Side-chain edits in an antibody Fv designed against DsrE

The target is the putative sulfurtransferase DsrE from Pseudoalteromonas.

Target sequence: MANIIISYHASVTAHDSLQHLLRFTKSALALGHTVSGVFLYQDAVFHASNHFSLPSDELQVTDIWQSLADLGIKLTLCVTAAEKRGLDITSCEPFEVAGLAEFAMDASKADKWVQIK

Starting Fv, numbered sequentially along each chain: VH: QVQLVQSGAEVKKPGASVKVSCKASGYDFTDHKMNWMRQAPGQGLEWMGWITKIVDWATYADKFQGRVTFTLDTSISTAYMELSRLRSDDTAVYYCARMTAKYGRTWIDYWGQGTLVTVSS VL: DVVMTQSPLSLPVTLGQPASISCRSSQSLVDTTGDTYLHWYLQKPGQSPQLLIYLVSNRASGVPDRFSGSGSGTDFTLKISRVEAEDVGVYYCMQNLQFPYTFGQGTKLEIK

Every structure and every effect described here is a computed prediction, not a measurement.

1. Heavy-chain Trp57 to Val, in CDR-H2, is predicted to be helpful compared with the starting design. The tryptophan lies against Leu29 and Ala30 on a target helix, and valine keeps both contacts. A compact nonpolar group seems sufficient for this patch, although the contacts do not show why it does better. This mutant becomes the reference, the best design so far, on which further edits are made and judged.

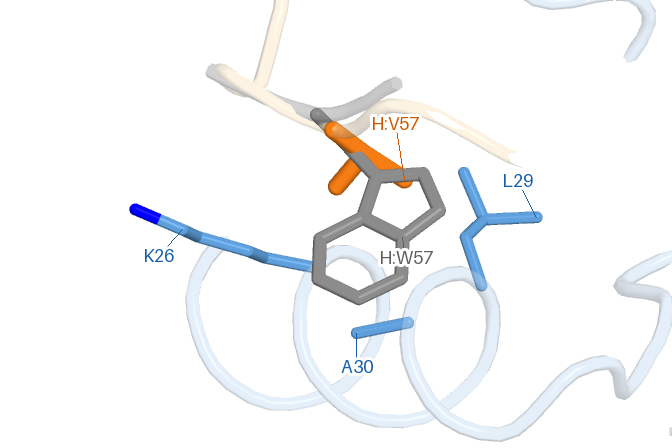
Heavy-chain Trp57 to Val, with the old side chain in gray, the new one in orange, and target Lys26, Leu29 and Ala30 in blue. In every panel, a dashed line is a polar contact in that particular model; the discussion ignores those that don't recur across predictions.

2. With heavy-chain Asp31 to Lys, in CDR-H1, predicted affinity rises. The aspartate sits close to target Asp70, bringing two negative charges together. Lysine only grazes target Ser67 and Asp70 and forms no salt bridge, so the benefit probably comes from relieving repulsion. The edit is carried forward.

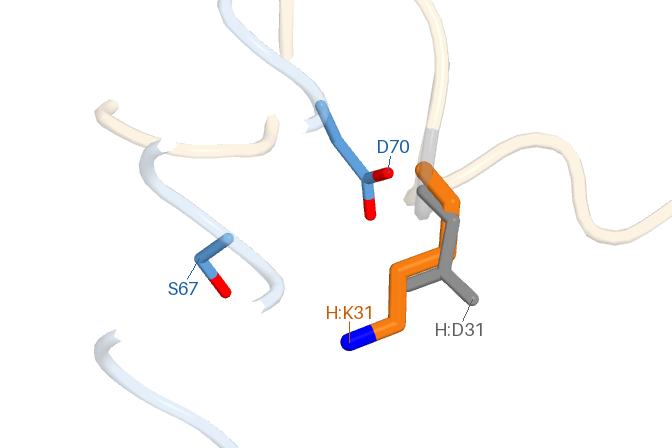
Heavy-chain Asp31 to Lys, beside target Ser67 and Asp70.

3. Heavy-chain Gly104 to Asn, in CDR-H3, is predicted to be very harmful. Glycine lightly brushes target Ala69, Gly72, Ile73 and Lys74, whereas asparagine presses against Lys74. New contacts form elsewhere with target Leu29 and Asp106, but heavy-chain Tyr103 loses its packing against target Glu93, Pro94 and Glu96. There may be too little room for a side chain here without shifting the loop. The reference keeps glycine.

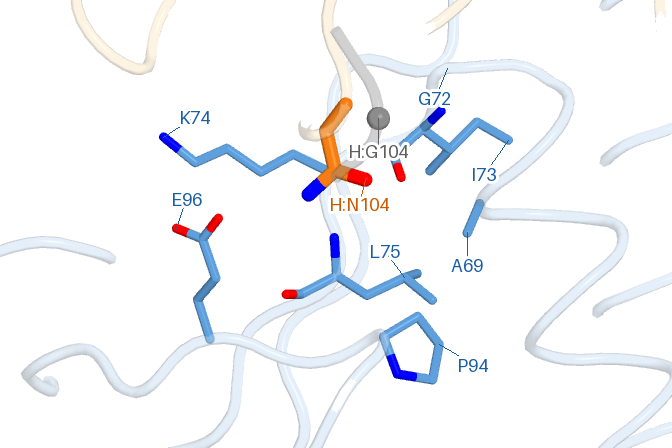
Heavy-chain Gly104 to Asn, with target residues including Gly72, Lys74, Pro94 and Glu96.

4. Light-chain Tyr37 to Gln, in CDR-L1, makes predicted affinity fall steeply. The tyrosine has only a glancing contact with target Lys74, and glutamine has no consistent target partner. Although some contacts appear elsewhere, heavy-chain Tyr103 leaves target Pro94 and Glu96, and heavy-chain Arg105 stops packing against Lys74. This suggests that the tyrosine helps position CDR-H3. The edit is dropped.

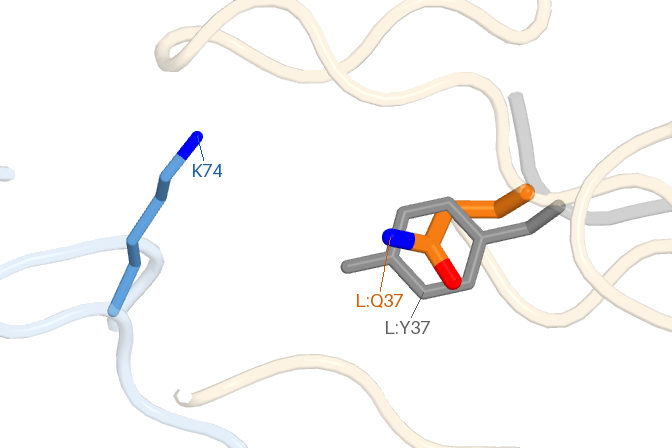
Light-chain Tyr37 to Gln, near target Lys74.

5. Heavy-chain Arg105 to Glu, in CDR-H3, is predicted to be strongly harmful. Arginine lies along target Lys74, despite their like charges, and forms a salt bridge with target Glu96. Glutamate might seem a good partner for the lysine, but it merely skims target Gly72, and heavy-chain Tyr103 also loses Glu96 as other contacts shift. The arginine's bridge and packing apparently outweigh its repulsion from Lys74, and it stays in the reference.

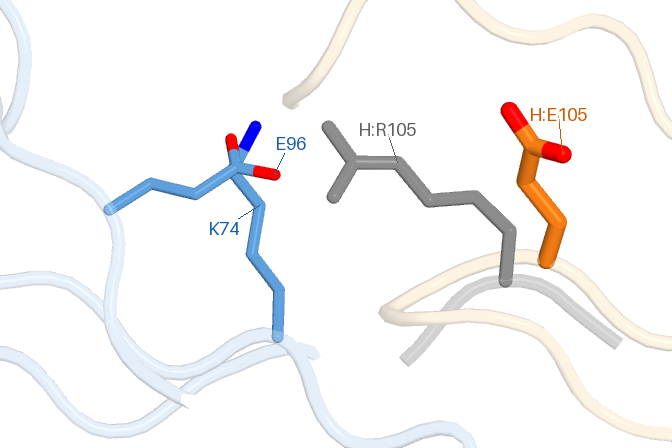
Heavy-chain Arg105 to Glu, with target Lys74 and Glu96.

6. This mutant combines heavy-chain Lys102 to Pro with light-chain Thr32 to Val, and predicted affinity rises. At the CDR-H3 position, neither lysine nor proline steadily touches the target. In CDR-L1, valine gives up the threonine's hydrogen bond to target Ser36 but still rests against target Lys109, while light-chain Thr33 loses its contact with target Asp106. Proline may stiffen its loop, and valine may suit the hydrocarbon stem of Lys109, but the contacts do not explain the gain and neither edit can be credited alone. Both enter the reference.

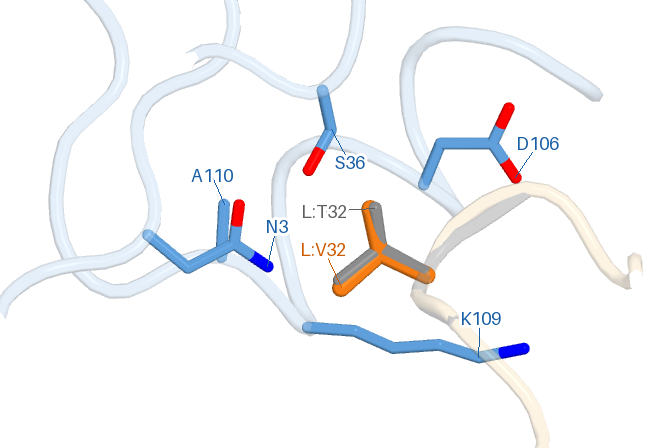
Light-chain Thr32 to Val, with target Asn3, Ser36, Asp106, Lys109 and Ala110.

7. Light-chain Asp35 to Trp, in CDR-L1, brings a large fall in predicted affinity. The aspartate forms a salt bridge with target Lys74, which the bulky, neutral indole hardly contacts. That lysine also loses its bridge to light-chain Asp31, its hydrogen bond to light-chain Thr33 and its packing with heavy-chain Arg105. One substitution thus appears to unsettle a whole network. The reference is unchanged.

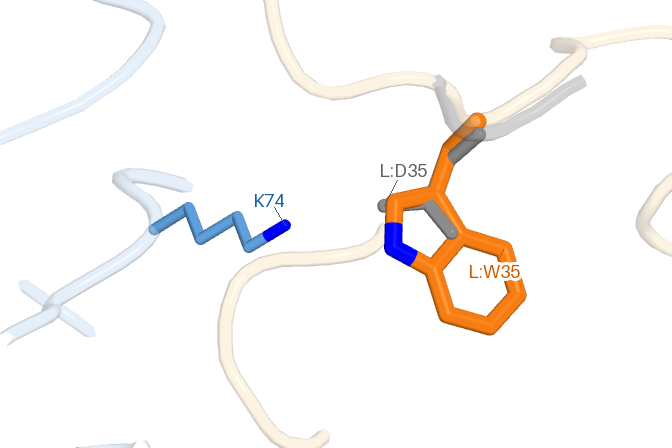
Light-chain Asp35 to Trp, beside target Lys74.

8. Together, heavy-chain Gly104 to Val and Arg105 to Gln are predicted to be very harmful. The mutant cannot be placed reliably on the target, so its contacts are unknown. Valine adds bulk where glycine approaches the target, and neutral glutamine cannot reproduce the salt bridge to target Glu96. Either could contribute, given mutants 3 and 5, and neither is kept.

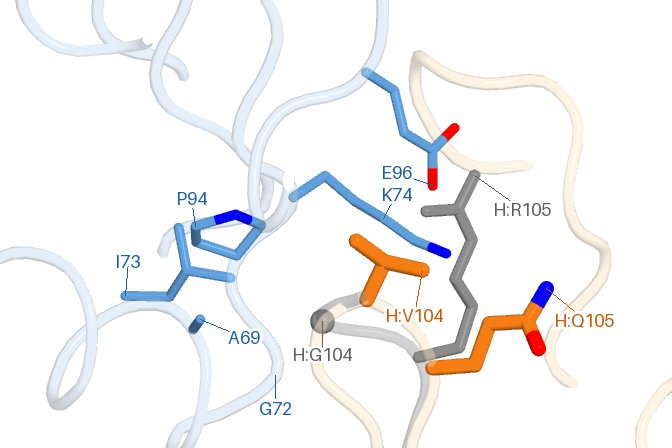
Heavy-chain Gly104 to Val and Arg105 to Gln, with target residues including Gly72, Lys74 and Glu96.

9. After light-chain Asp31 to Gln, in CDR-L1, predicted affinity falls sharply. A salt bridge with target Lys74 gives way to faint contacts with target Asn3 and Ser36, and light-chain Thr33 again loses its hydrogen bond to the lysine. Polarity without negative charge seems insufficient here, so the aspartate remains.

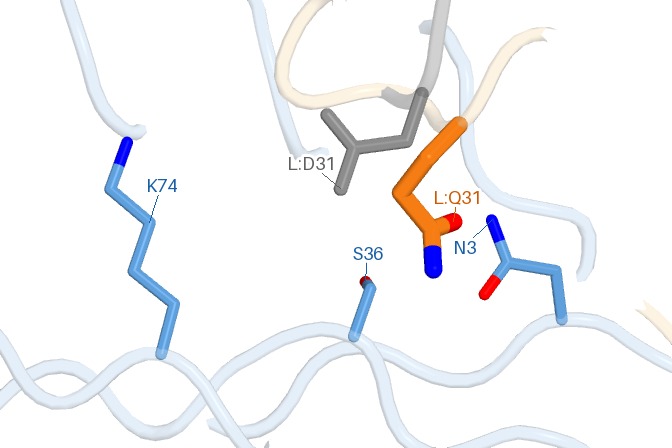
Light-chain Asp31 to Gln, with target Asn3, Ser36 and Lys74.

10. Heavy-chain Lys33 to Tyr, in CDR-H1, is predicted to be severely harmful. The lysine lies against target Leu71 and donates a hydrogen bond to its backbone. No dependable binding pose emerges for the mutant. A rigid ring may be unable to follow the slender, flexible lysine to that backbone site. The edit is discarded.

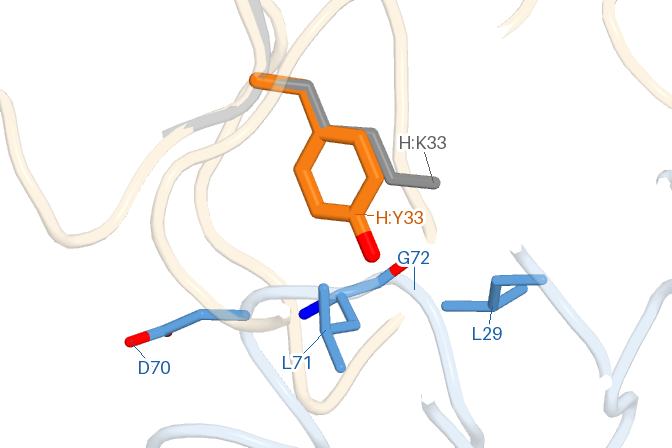
Heavy-chain Lys33 to Tyr, with the mutant laid onto the reference pose near target Leu29, Asp70, Leu71 and Gly72.

11. When light-chain Asp35 to Ile is paired with light-chain Tyr37 to Phe, predicted affinity falls a long way. The modelled complex is too uncertain for contacts to be assigned. Isoleucine lacks the carboxylate that pairs with target Lys74, a plausible cause in view of mutant 7, but its effect cannot be separated from loss of the tyrosine hydroxyl. Neither edit is retained.

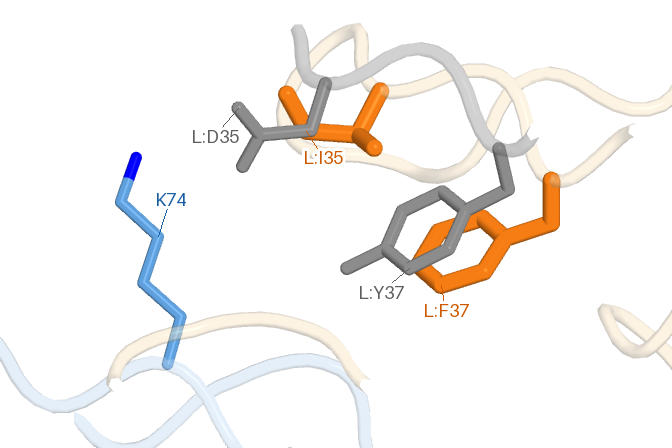
Light-chain Asp35 to Ile and Tyr37 to Phe, with target Lys74.

12. Light-chain Tyr37 to Asp is predicted to be harmful. The tyrosine's slight contact with target Lys74 disappears, and aspartate, despite its complementary charge, finds no lasting target partner. A new contact between light-chain Val32 and target Ala110 does not compensate. Aspartate is probably too short to reach the lysine or fill the ring's space. The reference stands.

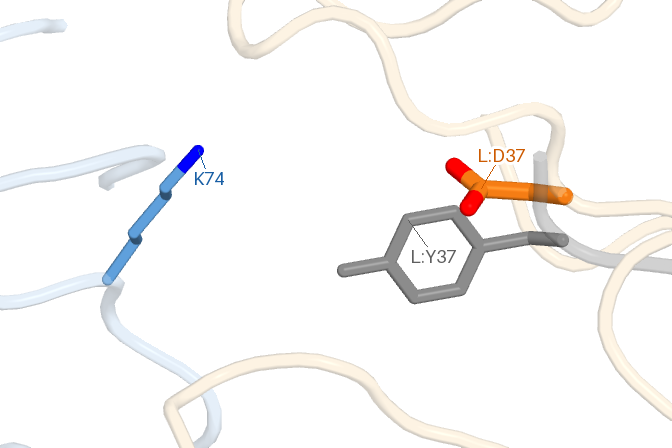
Light-chain Tyr37 to Asp, near target Lys74.

13. Light-chain Val32 to Ile with light-chain Tyr37 to Glu is predicted to be very harmful. Valine's contact with target Lys109 is replaced by isoleucine packing against target Gly37, Lys74 and Asp106, and glutamate forms a salt bridge with Lys74. The heavy chain also gains contacts at target Lys26 and Leu29. Yet, as in mutant 4, heavy-chain Tyr103 no longer packs against target Glu96, nor heavy-chain Arg105 against Lys74. The seating of CDR-H3 may matter more than the added contacts, though the two edits' effects cannot be separated. Both are dropped.

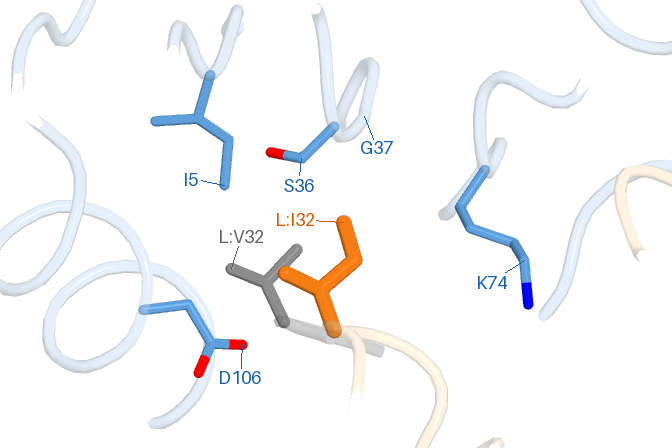
Light-chain Val32 to Ile, with the reference laid onto the mutant's pose near target Ile5, Ser36, Gly37, Lys74 and Asp106.

14. With heavy-chain Arg105 to Gly, predicted affinity falls greatly. The mutant has no trustworthy placement on the target. Glycine can neither bridge to target Glu96 nor supply the arginine's packing against target Lys74, which probably explains the loss, and it may also loosen the loop. Arginine is kept.

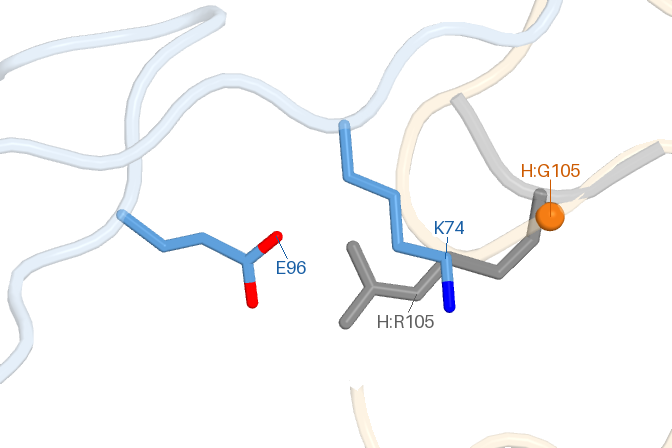
Heavy-chain Arg105 to Gly, with the mutant laid onto the reference pose beside target Lys74 and Glu96.

The best design in the series is mutant 6, whose predicted affinity is far above that of the starting Fv. It carries heavy-chain Trp57 to Val, Asp31 to Lys and Lys102 to Pro, along with light-chain Thr32 to Val.

Final Fv: VH: QVQLVQSGAEVKKPGASVKVSCKASGYDFTKHKMNWMRQAPGQGLEWMGWITKIVDVATYADKFQGRVTFTLDTSISTAYMELSRLRSDDTAVYYCARMTAPYGRTWIDYWGQGTLVTVSS VL: DVVMTQSPLSLPVTLGQPASISCRSSQSLVDVTGDTYLHWYLQKPGQSPQLLIYLVSNRASGVPDRFSGSGSGTDFTLKISRVEAEDVGVYYCMQNLQFPYTFGQGTKLEIK

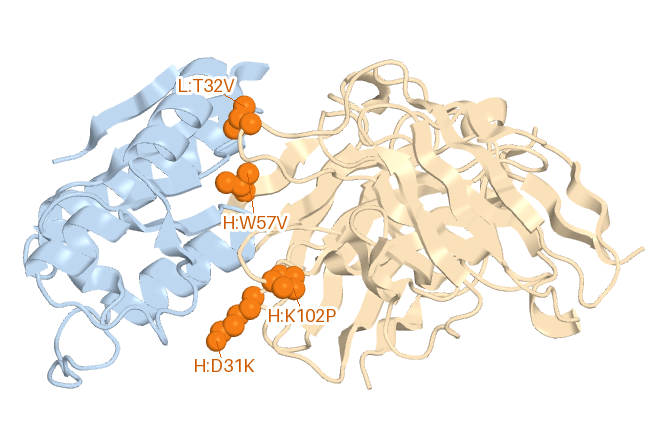
The final complex, with the target in pale blue, the binder in pale orange and the side chains that differ from the start as orange spheres.

The predictions favor a binder that surrounds target Lys74 with carboxylates at light-chain positions 31 and 35 and a hydrogen bond from light-chain Thr33. Tyrosine is preferred at light-chain position 37 despite its slight direct contact. In the heavy chain, they favor glycine at 104 and arginine at 105 to pair with target Glu96, with Tyr103 resting on target Glu93, Pro94 and Glu96.

Along the target helices, the favored design uses heavy-chain Lys33 to reach the backbone of target Leu71, flanked by nonpolar heavy-chain Ile54 and Val55. Compact valine at heavy-chain position 57 suits target Leu29 and Ala30, and lysine is preferred to aspartate at heavy-chain position 31, near target Asp70. Heavy-chain Pro102 and light-chain Val32 are supported only as a pair. The predictions argue against removing the charged partners of target Lys74 and Glu96, adding bulk at heavy-chain positions 33 or 104, and exchanging light-chain Tyr37 for a smaller polar or acidic residue.